Mutations in a nanobody against acylphosphatase

The target is a bacterial acylphosphatase.

Target sequence: MQSNESRRCSVSDARLHAVVHGVVQGVNFRYFTVRLAQRLNLTGWVRNLGYDKVETVAEGPRDALNAFLEELRIGPSSARVTRVDVEWQKPTHEFSDFRVTYEEW

Starting nanobody, numbered sequentially along the chain rather than by an antibody scheme: EVQLVESGGGLVQPGRSLTLSCAASGFSVSTYLMGWYRQAPGKQRELVAAILRSSTYYADSVKGRFTISRDNAKNSIYLQMNSLRPEDTALYYCAADDLDKPGSEYWGQGTQVTVSS

All structures and all effects on binding described here are computed predictions, not measurements.

1. L52→E/D100→R versus the reference, which is initially the starting nanobody: the mutant is predicted to bind far more weakly. In the reference, binder L52 in CDR2 rests against target E71, while binder D100 in CDR3 lies against target S77 and hydrogen-bonds to its side chain and backbone. The mutant cannot be placed reliably on the target, so its contacts are unknown. A glutamate beside target E71 would bring like charges together, and an arginine side chain cannot accept hydrogen bonds as aspartate does. Either mutation could account for the loss, and neither is kept.

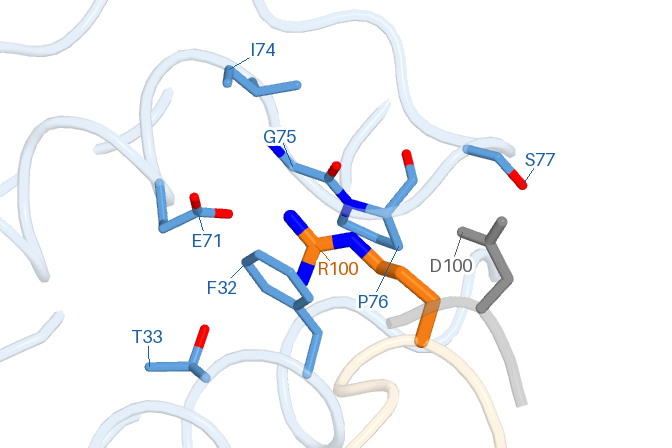
D100→R, with the mutant laid onto the reference pose, showing the old side chain in gray, the new one in orange, and target residues including F32, P76 and S77 in blue. Throughout, dashed lines are the polar contacts of just the one model drawn; the text counts only contacts that most of the models share.

2. For L52→N/D97→Y, predicted binding moves sharply downward. Binder D97 in CDR3 forms salt bridges with R35 and R39, a turn apart on a target helix, and also lies against R39. Tyrosine removes the negative charge that suits these arginines, while asparagine puts a polar amide where binder L52 meets target E71. Again no dependable model of the complex emerges, and the effects of the two mutations cannot be separated. The reference stays.

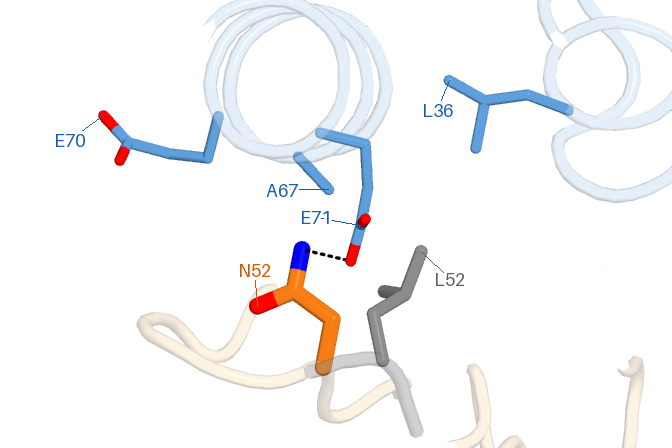
L52→N, shown with target L36, A67, E70 and E71.

3. The L99→I/Y106→F mutant is expected to bind the target much worse. In CDR3, binder residue 99 sits against target F32 as either leucine or isoleucine. Binder Y106 only grazes target R39, and F106 has no lasting contact. Over in CDR2, binder R53 loses its backbone hydrogen bond to target E71, while binder S55 gains a hydrogen bond to that glutamate. Isoleucine branches closer to the backbone than leucine and might alter how the loop fits, but these modest contact changes do not explain so large a drop. Both mutations are discarded.

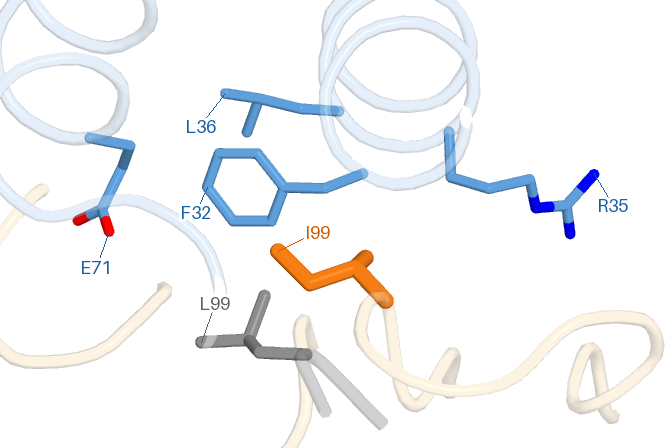
L99→I, shown with target F32, R35, L36 and E71.

4. After Y57→M, the computed affinity for the target is lower. Binder Y57 in CDR2 spans target L40, D63 and A64, whereas methionine reaches L40 and A64 but leaves D63. Binder R53 also loses its packing and backbone hydrogen bond with target E71, along with its hydrogen bond to the backbone of target G75. The broad, rigid ring may seat CDR2 in a way that a flexible chain cannot. Tyrosine stays.

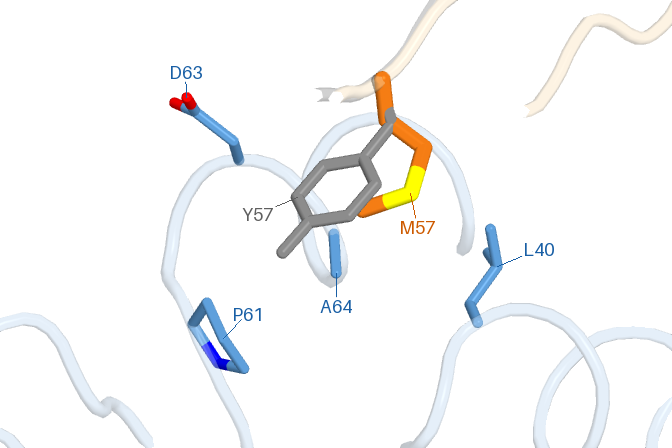
Y57→M, shown with target L40, P61, D63 and A64.

5. The Y106→P substitution is predicted to be roughly neutral for affinity. The glancing contact of binder Y106 with target R39 disappears, as does the hydrogen bond from the backbone of binder G103 to target Y31. Neither seems to matter much. Tolerance of so drastic a replacement suggests that L99→I is the more harmful half of mutant 3, although that mutation is not tested alone. The proline is not carried forward.

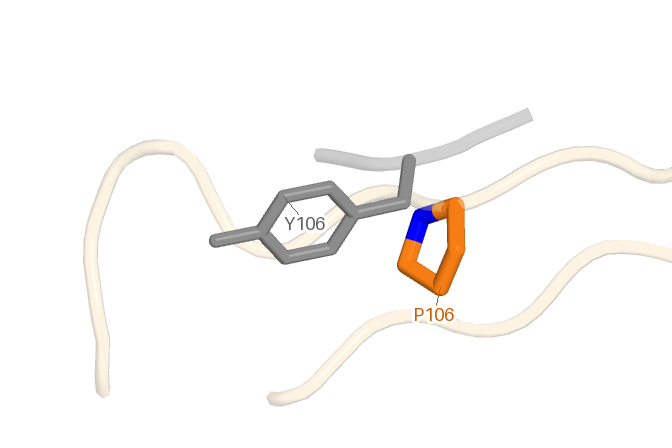
Y106→P, with no target residue close enough to be drawn.

6. Set against the reference, the L33→F mutant is predicted to bind more tightly. Binder L33 in CDR1 touches target R39, and phenylalanine keeps that contact while extending to target L40. The larger ring plausibly buries more nonpolar surface on this helix. That apparently outweighs the loss of backbone hydrogen bonds from binder A96 to target R39 and from binder G103 to target Y31, and of the packing between binder E105 and target R35. This mutant becomes the reference.

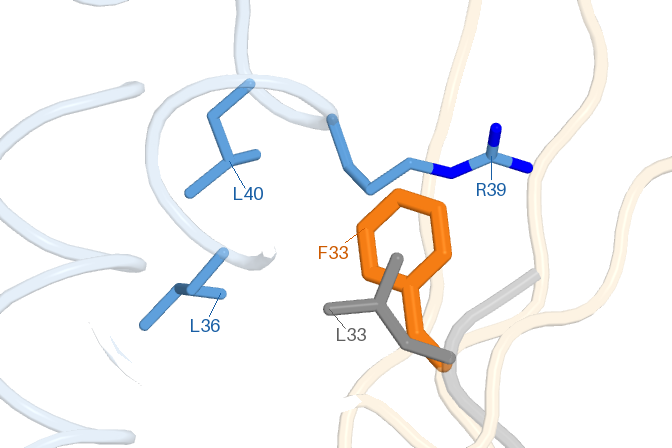
L33→F, shown with target L36, R39 and L40.

7. With L52→R, the direction of predicted binding is steeply down. Binder R52 stays against target E71 and adds a salt bridge to it. Its neighbour R53, however, loses its packing and backbone hydrogen bond with that same glutamate, as well as its hydrogen bond to the backbone of target G75. A reasonable inference is that the adjacent arginines compete for E71 and disturb the loop. A new salt bridge has to be weighed against what it displaces. The mutation is dropped.

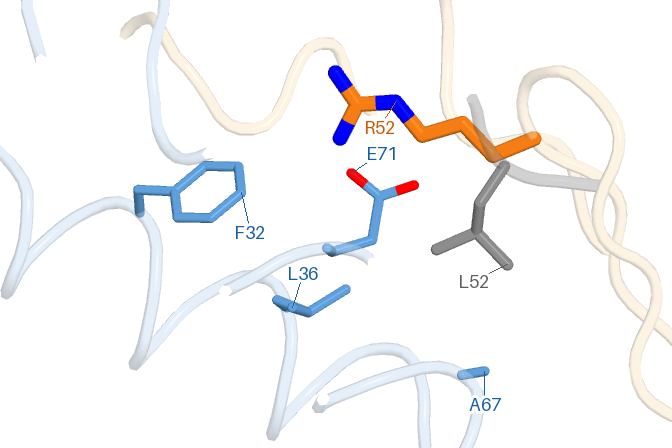
L52→R, shown with target F32, L36, A67 and E71.

8. The E105→Y mutant is expected to bind about as well as the reference. Binder E105 in CDR3 forms salt bridges with target R35 and R39 and leans on R39. Tyrosine gives up the charge pairing but lies against both arginines, and binder D100 picks up a contact with target F32. Aromatic rings often sit favorably against arginine, so the added packing may offset the lost charge. The reference keeps its glutamate.

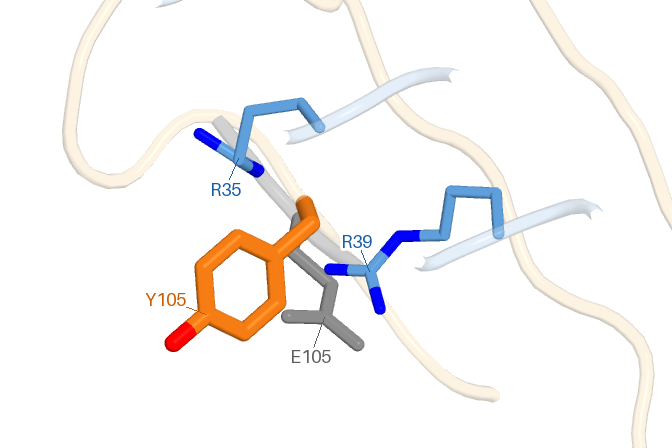
E105→Y, shown with target R35 and R39.

9. After D100→E, the modelled affinity is higher. In the current reference, binder D100 hydrogen-bonds through its backbone to target N28, rests on target P76, and hydrogen-bonds to the backbone and side chain of target S77. E100 makes the same contacts, and the only change elsewhere is that binder E105 stops packing against target R39. The contacts therefore do not explain the gain, though the extra methylene may let the carboxylate reach this target loop with less strain. E100 joins F33 in the reference.

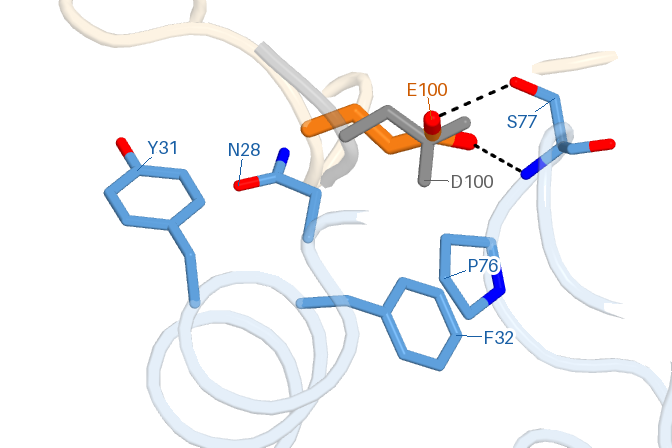
D100→E, shown with target N28, Y31, F32, P76 and S77.

10. The D97→W substitution greatly reduces predicted affinity. Tryptophan still lies against target R39, but the salt bridges from binder D97 to target R35 and R39 are gone. A small acidic side chain appears to be important here, which also fits the result with tyrosine in mutant 2, although lost charge and added bulk cannot be told apart. Compare binder position 105, which faces the same arginines yet accepts an aromatic ring: salt bridges to the same partners need not be equally replaceable. Aspartate stays.

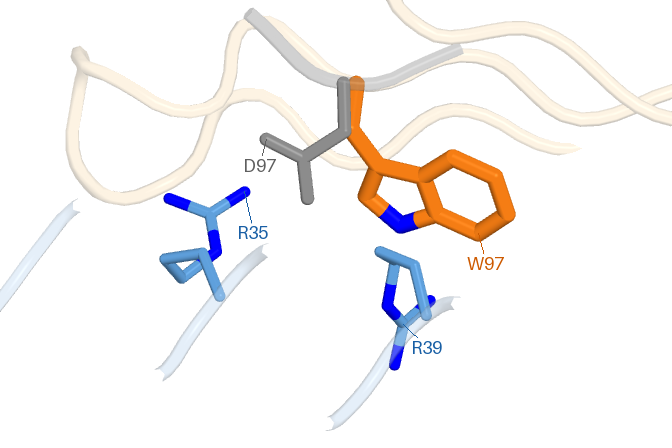
D97→W, shown with target R35 and R39.

11. P102→F versus the reference: the two are predicted to bind about the same. Binder P102 in CDR3 sits against target Y31, whereas phenylalanine only brushes it. A larger side chain does not necessarily make more contact, and loosening this contact seems to cost little. The reference is unchanged.

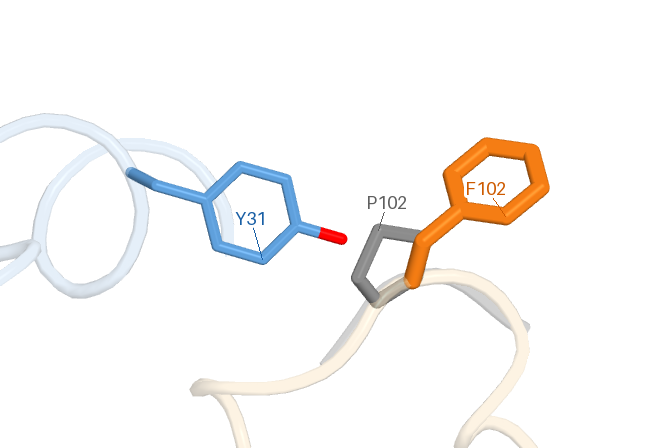
P102→F, shown with target Y31.

12. For L52→F, computed binding shows no clear movement either way. Binder F52 keeps the contact with target E71 and also reaches target F32. Elsewhere, binder F33 gains a contact with target L36, and binder S55 a hydrogen bond to target E71. Position 52 thus accepts a larger nonpolar residue far more readily than arginine, but the added contacts bring no evident advantage. This mutant does not replace the reference.

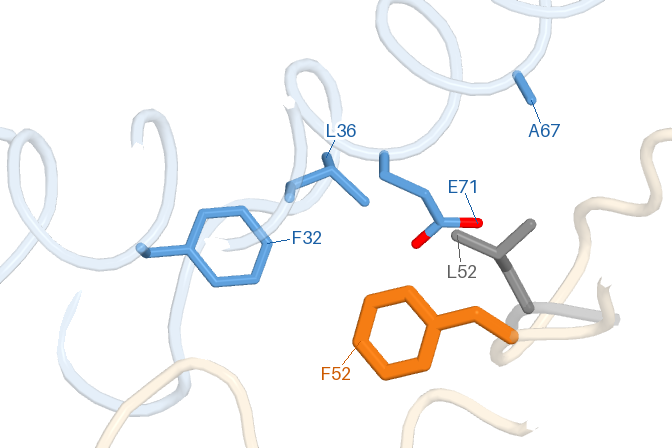
L52→F, shown with target F32, L36, A67 and E71.

13. The L52→F/S55→T mutant is expected to bind the target better. Binder S55 in CDR2 only skims target A67 and E70, while threonine settles against A67, E70 and E71 and hydrogen-bonds to both glutamates. Binder F52 again spans target F32 and E71. Binder F33 and Y57 gain packing against target L36 and L40, respectively, and binder R53 loses its packing against target E71. Since L52→F alone is neutral, the improvement points to S55→T, at least in the presence of F52. Threonine's methyl group probably adds contact surface while helping to orient the hydroxyl toward the acids. Both mutations enter the reference.

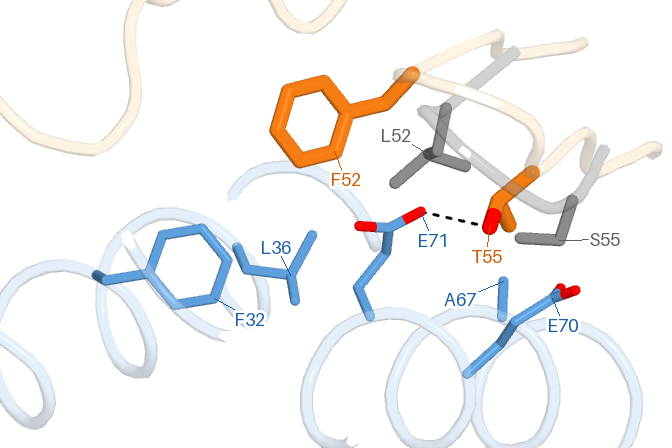
L52→F/S55→T, shown with target F32, L36, A67, E70 and E71.

14. After K101→R, the predicted affinity is essentially the same. Binder residue 101 in CDR3 makes only marginal contact with target Y31, whether it is lysine or arginine. The positive charge is preserved and the guanidinium group finds no new partner, which is consistent with a peripheral position. Lysine is retained.

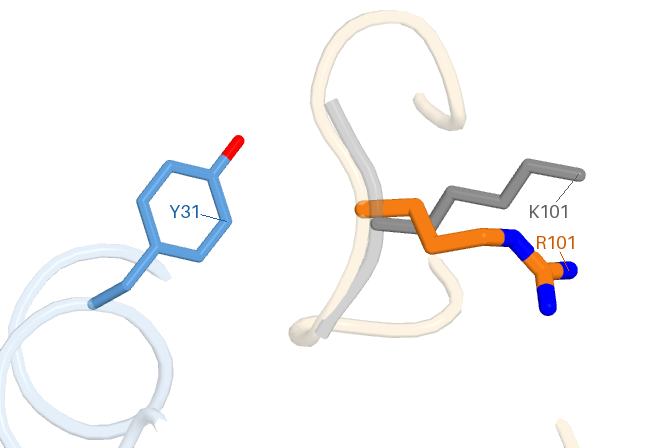
K101→R, shown with target Y31.

15. The P102→A substitution is about neutral for computed affinity. The packing of binder P102 against target Y31 gives way to a hydrogen bond between the alanine backbone and that tyrosine. Unlike proline, alanine has a backbone NH and more freedom to turn, either of which could permit the bond. Together with mutant 11, this suggests that the side chain here matters little. The reference keeps proline.

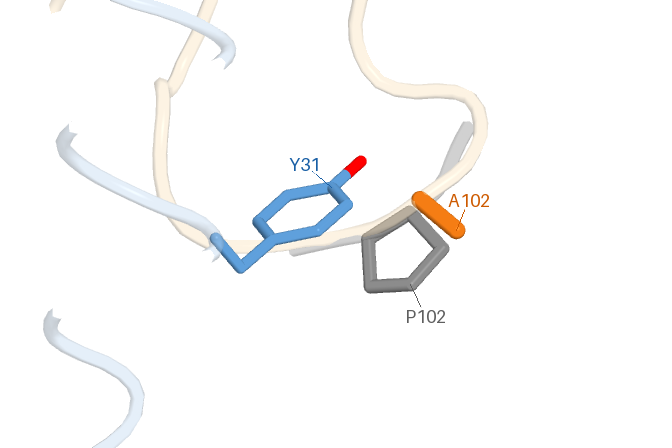
P102→A, shown with target Y31.

16. Compared with the reference, the L99→W mutant is predicted to bind far more weakly. Binder L99 now nestles against target F32, R35 and L36, and tryptophan touches these plus R39. Its neighbours rearrange: binder F33 loses target L36 and L40, binder F52 leaves target F32 for those leucines, and binder Y37 gains a hydrogen bond to target R39. The likely reading is that the indole is too large for the site and disrupts the nonpolar packing around it, despite touching more of the target itself. Leucine stays.

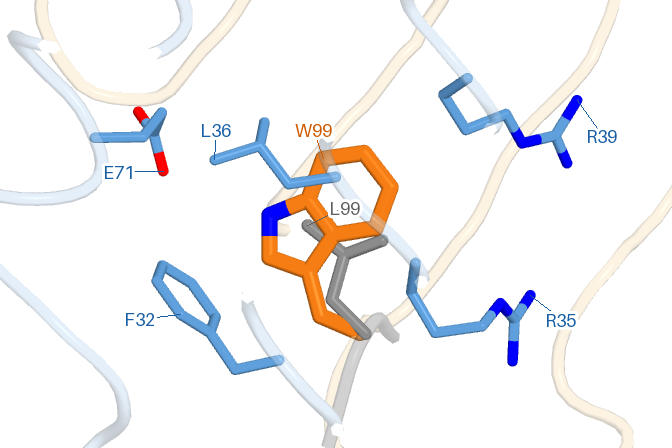
L99→W, shown with target F32, R35, L36, R39 and E71.

The best design overall is mutant 13, which carries L33→F/L52→F/S55→T/D100→E. Its interface is modelled with confidence, and it is predicted to bind far better than the starting nanobody.

Final sequence: EVQLVESGGGLVQPGRSLTLSCAASGFSVSTYFMGWYRQAPGKQRELVAAIFRSTTYYADSVKGRFTISRDNAKNSIYLQMNSLRPEDTALYYCAADDLEKPGSEYWGQGTQVTVSS

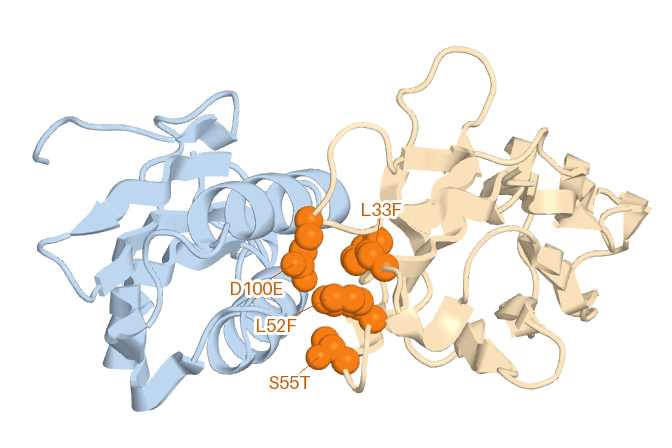
The whole final complex, with the target in pale blue, the binder in pale orange, and the side chains that differ from the start as orange spheres.

The predictions favor a binder that matches both the charged and the nonpolar parts of the target helix bearing F32, R35, L36, R39 and L40. The arginines call for a small acid at binder position 97, supported by either glutamate or tyrosine at 105. The nonpolar surface is best covered by phenylalanine at binder position 33, leucine at 99 and tyrosine at 57. In the binder framework, Y37, L47 and K63 meet target R39, L40 and D63, respectively, though no mutant tests them.

Along the target helix bearing A67, E70 and E71, the predictions favor leucine or phenylalanine at binder position 52 and, alongside the phenylalanine, threonine at 55. Binder R53 should remain free to pair with target E71 and reach the backbone of target G75. At the target loop containing P76 and S77, glutamate is preferred to aspartate at binder position 100. Binder positions 101, 102 and 106 show little response to the single mutations tried.

The changes to avoid, according to the predictions, are an aromatic ring in place of binder D97, tryptophan and possibly isoleucine at 99, methionine at 57, and arginine at 52. Glutamate or asparagine at 52 and arginine at 100 are also suspect, although each appears only in a double mutant.